Nanobody substitutions against sequestosome-1-like

The target is sequestosome-1-like from Dicentrarchus labrax.

Target sequence: MPVQVHARLLGKNESVKEVRKFDVSQSFFHRNFAYFHTKIAEAFHLRKRFKLYYKDNDEMVVFSSDNELATALTTVQDNVFNVYIKVSEQSKSKPKPNNV

Starting nanobody, numbered sequentially rather than by an antibody scheme: QVQLQESGGGLVQAGGSLRLSCTVSGRIPEPSAMGWFRQAAGKGREFVAAMPWGLDFTYHTDSVKGRFTISKDSAKNTMYLQMNSLKPEDTAVYYCAHTSGVIGLRRESYYDNWGQGTQVTVSS

Here is the predicted structure of the unmutated complex.
């Protein structure tokens, strides 16, 4: 059964800036965090560092390894994997509070 | 198509240990995952622990973290649940389960094949 990825690029105050949806096979996720991260970067044309999150009981949880991806996948329901993307904010030239 | 058989249940005093085994007969497909669930008298079946068959990854529900450890011996087609520091609230029928997938492992609805269950009773 394929998994439908619902990826949401977040802006400030966690507002949704962009949503993309795509199907992947479950075998794609096997030992493949690096490929998944690259696929997200390509889909959203991201050139800056970014972090990936999933929700677990209303808590945003980062994942950045094969094991953390496997943990995120335990939360899947209805074959939909909800992923949230936060681009790393760098405190340069225009000072603002750093919202990580 | 896979068939599962649990063993290792029994009566133990609080603070004691047990190791459950789940032997899988038949070919284990990939992707694939195994899990442990338990059902106390009068309650629904709840998730305990899971592992994908091809990853060095395990996931345990919070109430058993640090006390229970899921593991496997791929050569014997056997999954284990090592249960330490047992408490009376761990008393339940324990089930092993299998799914041909790597998603939704906390949810019993994602598992296709189930063992018959083995009783674990922890006396106070």
């Amino acid at each position: 059964m394929p998994v439908q990825v619902h990826a949401r690029l977040l802006g400030k105050n966690e507002s949704v800036k962009e949503v993309r949806k795509f199907d992947v096979s479950q075998s794609f996720f096997h030992r493949n965090f690096a490929y998944f991260h690259t696929k997200i970067a390509e889909a959203f044309h991201l050139r800056k560092r970014f972090k990936l999150y999933y929700k677990d009981n209303d808590e945003m949880v980062v994942f950045s390894s094969d094991n953390e991806l496997a943990t995120a996948l335990t939360t899947v329901q209805d074959n939909v994997f909800n992923v949230y993307i936060k681009v790393s904010e760098q405190s340069k030239s225009k000072p603002k509070p750093n919202n990580v | 198509q896979v068939q599962l058989q649990e063993s290792g249940g029994g009566l133990v005093q609080a603070g004691g240990s047990l190791r459950l085994s789940c032997t899988v007969s038949g070919r284990i497909p990939e992707p694939s995952a195994m899990g442990w669930f338990r059902q106390a008298a009068g309650k629904g079946r709840e998730f305990v622990a899971a592992m994908p068959w091809g990853l060095d990854f395990t996931y345990h529900t919070d109430s058993v973290k640090g006390r229970f450890t899921i593991s496997k011996d791929s050569a014997k087609n056997t999954m284990y649940l090592q249960m330490n520091s047992l408490k009376p609230e761990d008393t339940a029928v324990y089930y092993c389960a299998h799914t041909s997938g790597v998603i939704g492992l906390r949810r019993e609805s994602y598992y296709d094949n189930w063992g018959q269950g083995t009783q674990v009773t922890v006396s106070s």

All structures and outcomes here are computed rather than measured, with the effect of each substitution deduced from how favorable the predicted interface looks.

What happens on changing glycine 104 to alanine in the binder's CDR3? The substitution is expected to reduce affinity. Ala104 keeps glycine's backbone hydrogen bond to target Leu73 and adds a contact with target Val76, but binder Tyr110 loses its hydrogen bond to the backbone of target Asp78. Even a methyl group may be enough to nudge the loop. The starting design remains the parent, the design on which the next round builds.

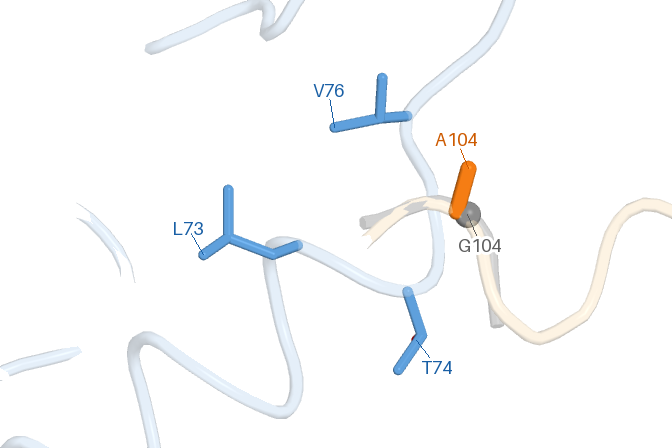
Glycine 104 to alanine near target Leu73, Thr74 and Val76, with the old residue in gray, the new one in orange and the target's residues in blue. In every panel, a dashed line is a polar contact in that particular model; some don't hold up in repeat predictions, and the text doesn't count them.

How does the binder fare with tyrosine 59 to histidine in CDR2 and arginine 107 to glutamate in CDR3? Together they are predicted to diminish binding. Tyr59 rests against target Thr71 and Thr74, whereas the smaller histidine only grazes Thr74. Arg107 hydrogen-bonds to the backbone of target Thr75 and lies against Gln77, and glutamate replaces these contacts with a hydrogen bond to Gln77. Binder Leu55 also loses touch with target His30. The effects of the two substitutions cannot be separated, and neither is kept.

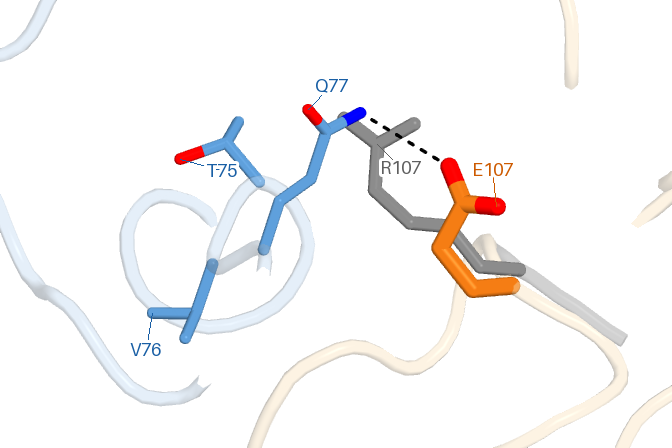
Arginine 107 to glutamate, beside target Thr75, Val76 and Gln77.

What comes of phenylalanine 57 to tyrosine in CDR2? The added hydroxyl is expected to reduce affinity. Phe57 covers Ala70, Thr71 and Thr74 on a target helix. Tyrosine reaches Asn67 and hydrogen-bonds to Thr71, but gives up Thr74, so the new polar contact apparently does not repay the altered packing. Phe57 stays.

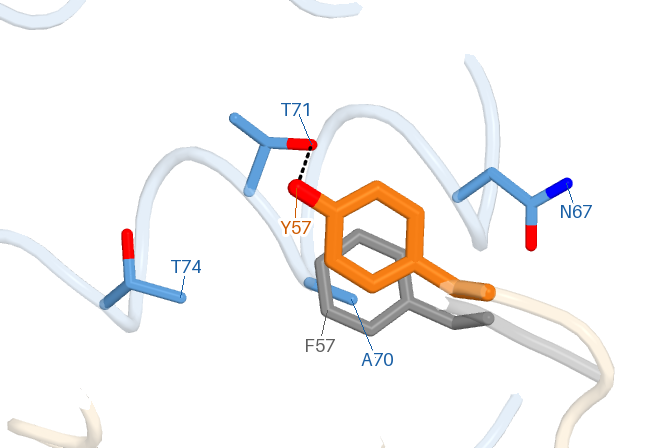
Phenylalanine 57 to tyrosine, with target Asn67, Ala70, Thr71 and Thr74.

And tyrosine 59 to glutamine, made alone? This is predicted to diminish binding sharply. The variant has no reliable bound structure, so its contacts are unknown. A flexible amide is probably a poor replacement for the broad ring that covers target Thr71 and Thr74, and the parent keeps its tyrosine.

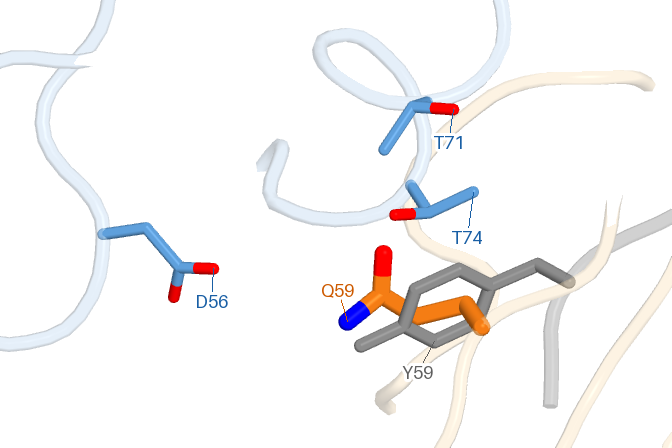
Tyrosine 59 to glutamine, near target Asp56, Thr71 and Thr74.

What if the binder takes aspartate 56 to serine in CDR2 along with glycine 104 to arginine? The pair is expected to reduce affinity greatly and is dropped. In the parent, binder Asp56 just brushes target Asn67, while Gly104 bonds backbone to backbone with target Leu73. The variant cannot be placed on the target with confidence. Arginine may crowd that close approach, although the serine could also contribute.

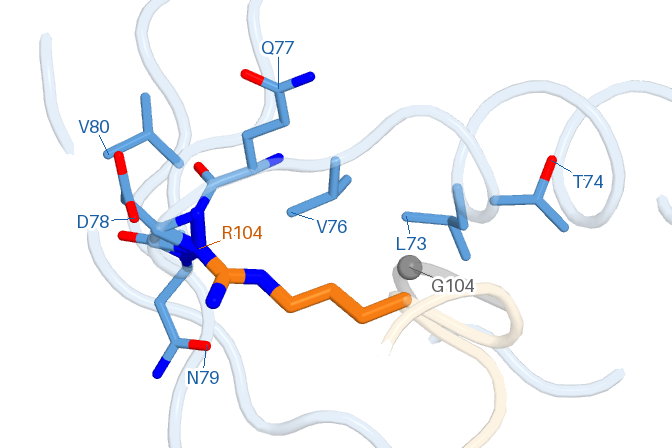
Glycine 104 to arginine, with target Leu73, Thr74 and Val76 through Val80.

How do glycine 54 to alanine and tyrosine 59 to leucine, both in CDR2, play out? They are predicted to diminish binding severely, leaving no dependable model of the complex. The parent has a backbone hydrogen bond between Gly54 and target Arg31. Alanine might restrict the loop's shape there, and leucine might cover the target threonines less well than a flat ring. This round cannot tell which matters, and both are discarded.

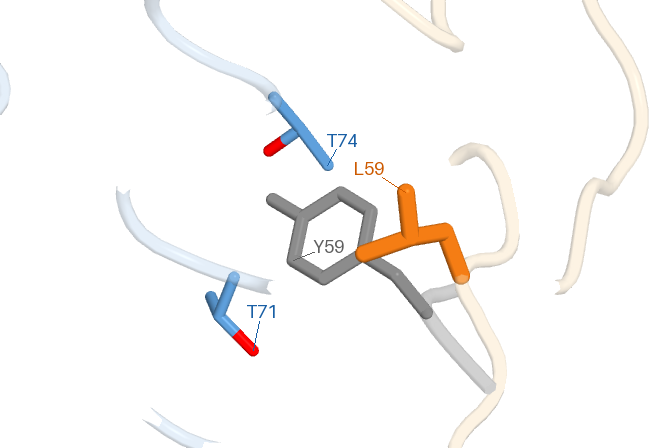
Tyrosine 59 to leucine, beside target Thr71 and Thr74.

What does glycine 104 to tryptophan do? It is expected to reduce affinity by a wide margin, and no trustworthy bound arrangement emerges. Glycine, having no side chain, lets the two backbones meet at target Leu73, where a bulky indole probably has no room. The parent is unchanged.

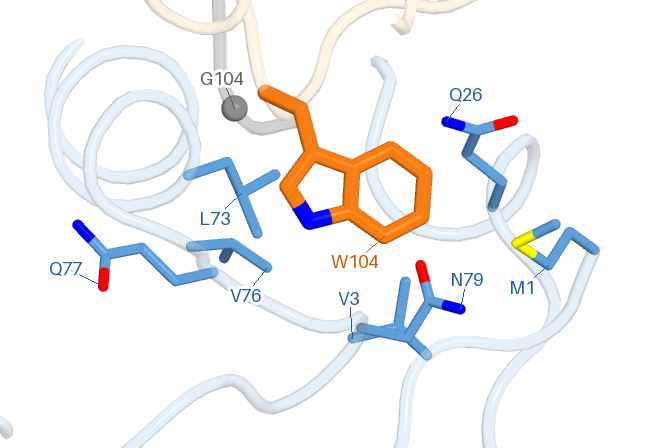
Glycine 104 to tryptophan, among target residues including Val3, Gln26, Leu73 and Val76.

What about glycine 104 to threonine? Threonine is also predicted to diminish binding heavily, with no clear placement on the target. It branches right next to the backbone, which could obstruct the hydrogen bond to target Leu73. A tight space would explain why alanine costs something and larger residues cost much more. Gly104 stays.

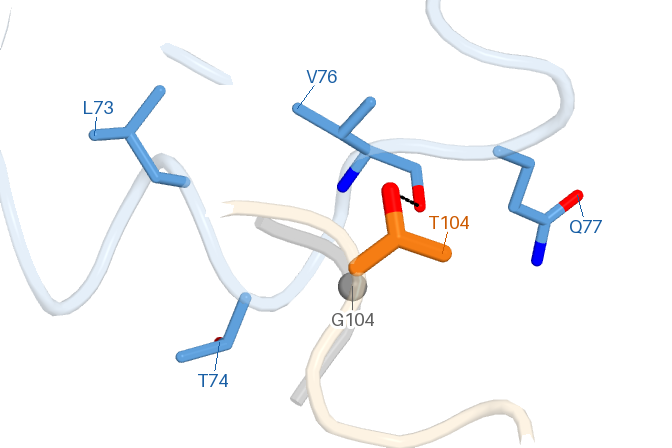
Glycine 104 to threonine, near target Leu73, Thr74, Val76 and Gln77.

How does CDR3 respond to glycine 101 to tyrosine? Predicted affinity is essentially unchanged. Gly101 hardly reaches target Gln26, while tyrosine lies against both Met1 and Gln26. Binder Ser100 gains a backbone hydrogen bond with Gln26, but binder Ile103 loses its contact with that same residue. The gains and the loss may cancel, and the substitution is not carried forward.

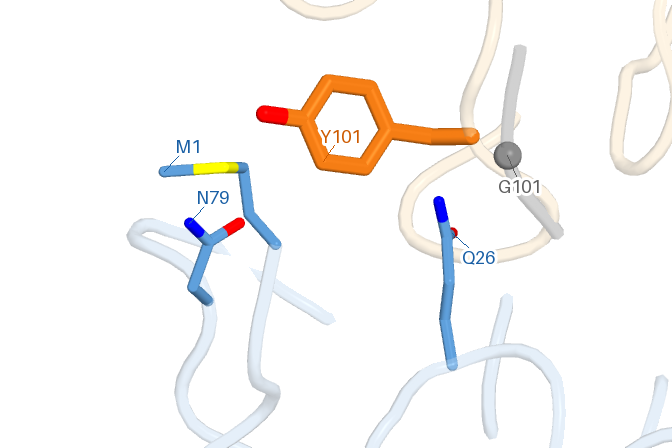
Glycine 101 to tyrosine, with target Met1, Gln26 and Asn79.

What follows from leucine 55 to methionine in CDR2? Methionine is expected to enhance affinity. Leu55 sits against His30 and Arg31 in a target loop. Met55 keeps Arg31 and reaches Asp66 and Ala70 on the target helix, while binder Val102 takes up contact with His30. The longer, unbranched side chain seems better able to span loop and helix. This variant becomes the parent.

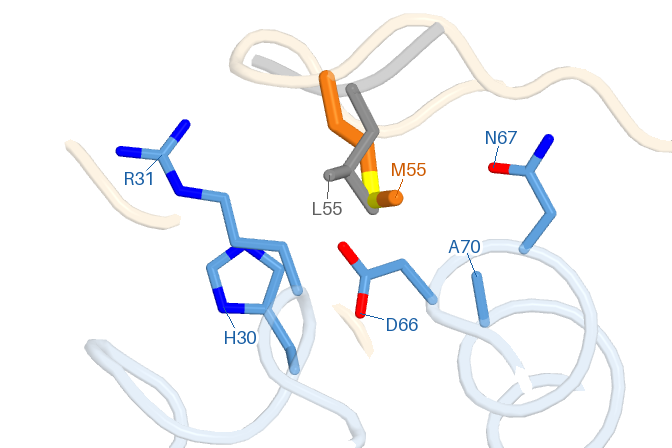
Leucine 55 to methionine, with target His30, Arg31, Asp66, Asn67 and Ala70.

What is the effect of proline 31 to methionine in CDR1 with arginine 106 to tyrosine in CDR3? The combination is predicted to diminish binding greatly, and its position on the target is uncertain. In the parent, Pro31 touches target Gln26 and Ser27. Arg106 forms a salt bridge with target Asp56 and both lies against and hydrogen-bonds to target Thr74. Losing the positive charge is a plausible cause, but methionine may share the blame. Neither is kept.

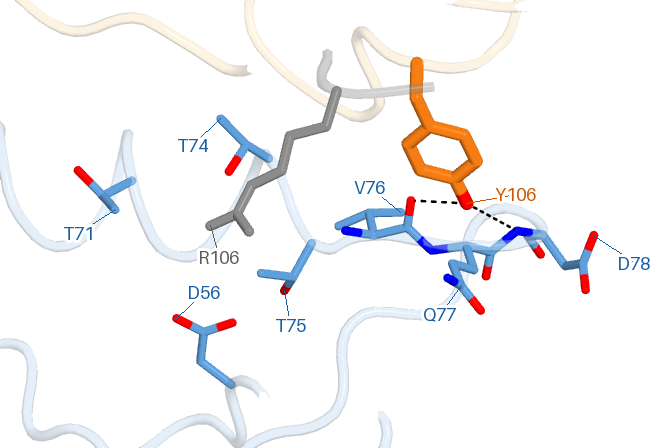
Arginine 106 to tyrosine, near target residues including Asp56, Thr71, Thr74 and Thr75.

How does arginine 107 to threonine compare with the parent? It is expected to leave affinity about where it was. In this parent, Arg107 simply leans on target Gln77, which the shorter threonine scarcely reaches. Neither that contact nor the positive charge appears to contribute much. Arg107 remains in the parent.

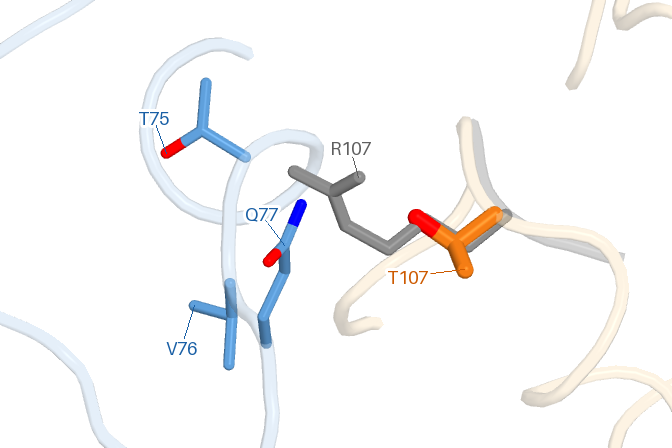
Arginine 107 to threonine, beside target Thr75, Val76 and Gln77.

What happens with isoleucine 103 to lysine and tyrosine 110 to phenylalanine, both in CDR3? These are expected to reduce affinity steeply, and no reliable complex is modelled. Ile103 nestles among target Val3, Gln26, Leu73, Val76 and Asn79, a partly hydrophobic patch where a charge would probably be costly to bury. Phenylalanine lacks the hydroxyl that Tyr110 offers to target Asp78 and Asn79. Either change could matter, and the pair is dropped.

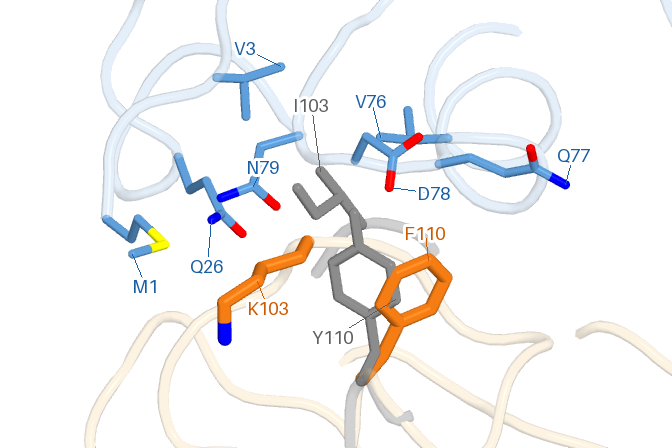
Isoleucine 103 to lysine and tyrosine 110 to phenylalanine, overlaid on the parent's pose near target Val3, Gln26 and Val76 through Asn79.

How does tyrosine 59 to glutamine behave now that the parent carries Met55? Once again it is predicted to diminish binding sharply, with no convincing bound structure. Methionine apparently does not relieve the need for a ring against target Thr71 and Thr74, so Tyr59 stays.

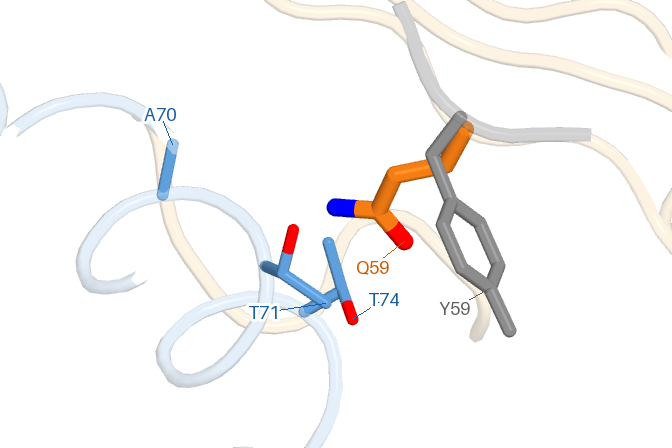
Tyrosine 59 to glutamine, overlaid on the parent's pose beside target Ala70, Thr71 and Thr74.

What does arginine 106 to leucine do on its own? Leucine is expected to reduce affinity drastically. The variant's contacts cannot be read with confidence, but a hydrocarbon side chain can supply neither the salt bridge to target Asp56 nor the hydrogen bond to Thr74. This suggests that arginine's charged tip matters, which also fits the round that put tyrosine here. Arg106 is retained.

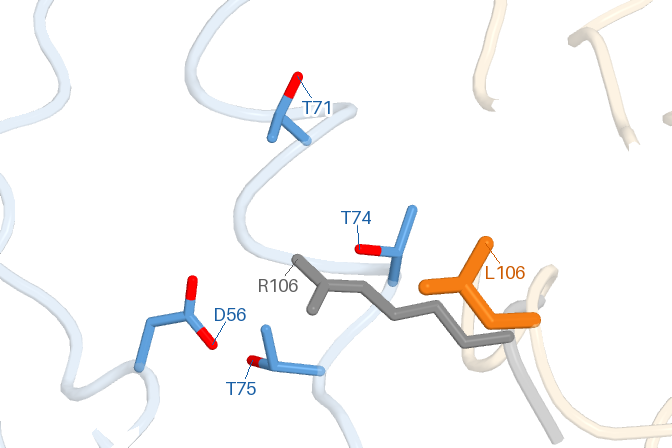
Arginine 106 to leucine, with target Asp56, Thr71, Thr74 and Thr75.

And tyrosine 110 to phenylalanine by itself? Removing this single hydroxyl is predicted to diminish binding greatly. Tyr110 hydrogen-bonds to the backbone of target Asp78 and Asn79 and to the Asn79 side chain, whereas phenylalanine only rests against Gln77. This target loop seems to need a polar partner, for which ring packing is no substitute. The parent keeps Tyr110.

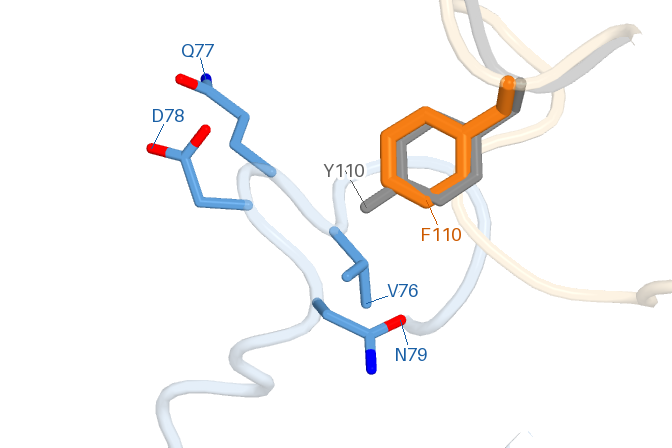
Tyrosine 110 to phenylalanine, beside target Val76, Gln77, Asp78 and Asn79.

What comes of arginine 107 to tyrosine? This substitution is predicted to boost binding. Where arginine touches only target Gln77, tyrosine lies against both Thr75 and Gln77. Binder Tyr110 also gains packing against Gln77, though binder Phe57 loses target Thr74. Since threonine made little difference here, the benefit probably comes from the ring's broad surface more than from removing the charge. Tyr107 joins Met55 in the parent.

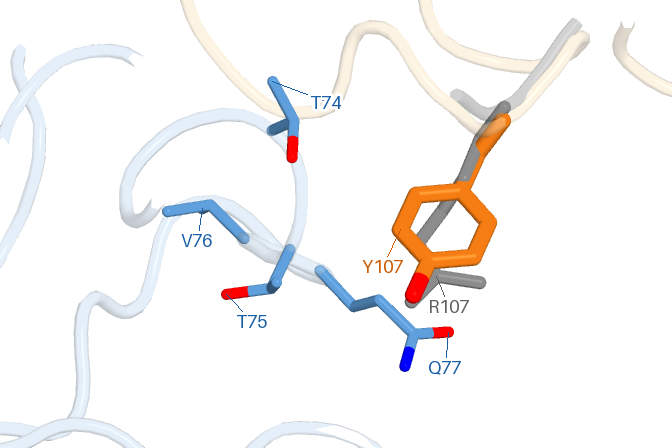
Arginine 107 to tyrosine, with target Thr74, Thr75, Val76 and Gln77.

How does the binder fare with proline 31 to leucine in CDR1 and proline 52 to arginine in CDR2? The two are expected to enhance affinity. Pro31 touches target Gln26 and Ser27, and leucine shifts that contact to Ser27 and His30. Pro52 has no consistent partner, while arginine stretches to hydrogen-bond with the backbone of target Phe29 and lies against Ala70. Nearby, binder Gly54 and Asp56 gain backbone hydrogen bonds with target His30 and Asn67, respectively. Binder Phe57 regains target Thr74 as it leaves Asn67, and binder Val102 loses target His30. Longer side chains and a freer backbone may both help, but neither substitution can be credited alone. Both are kept.

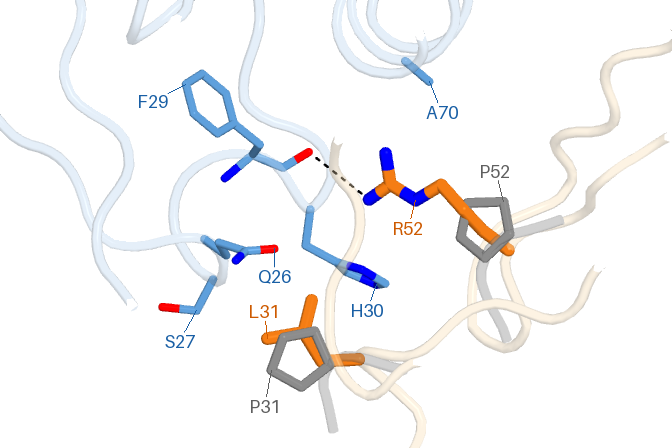
Proline 31 to leucine and proline 52 to arginine, with target Gln26, Ser27, Phe29, His30 and Ala70.

The best design overall carries Leu31, Arg52, Met55 and Tyr107, which together are predicted to boost binding greatly over the starting nanobody. Its interface is modelled with confidence.

Final sequence: QVQLQESGGGLVQAGGSLRLSCTVSGRIPELSAMGWFRQAAGKGREFVAAMRWGMDFTYHTDSVKGRFTISKDSAKNTMYLQMNSLKPEDTAVYYCAHTSGVIGLRYESYYDNWGQGTQVTVSS

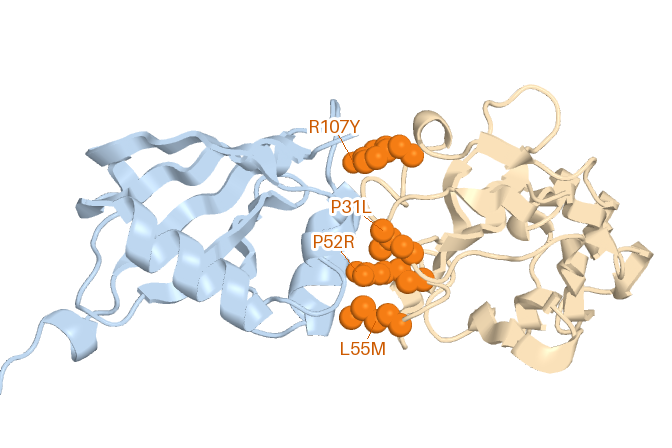
The whole final complex, with the target in pale blue, the binder in pale orange and the side chains that differ from the start as orange spheres.

Against this target, the predictions favor a CDR3 that fits closely around the end of the helix bearing Leu73 and Thr74 and the loop that follows. On the binder, that means glycine at 104 for the close backbone approach, arginine at 106 to pair with target Asp56, and tyrosine at 110 to hydrogen-bond with target Asp78 and Asn79. Ile103 suits its partly hydrophobic surroundings, although it is never changed alone, and tyrosine at 107 adds packing against target Thr75 and Gln77.

In CDR2, the predictions favor the rings of Phe57 and Tyr59 along the target helix and a flexible methionine at 55 reaching toward target Asp66 and Ala70. Binder Leu31 and Arg52 are favored as a pair, engaging the target stretch from Ser27 to His30.

They argue against adding a side chain at binder position 104, removing the charge at 106 or the hydroxyl at 110, adding a hydroxyl at 57, or giving up tyrosine at 59. Extra contacts do not guarantee higher predicted affinity, as tyrosine at 101 shows, so each new contact is best weighed against what it displaces.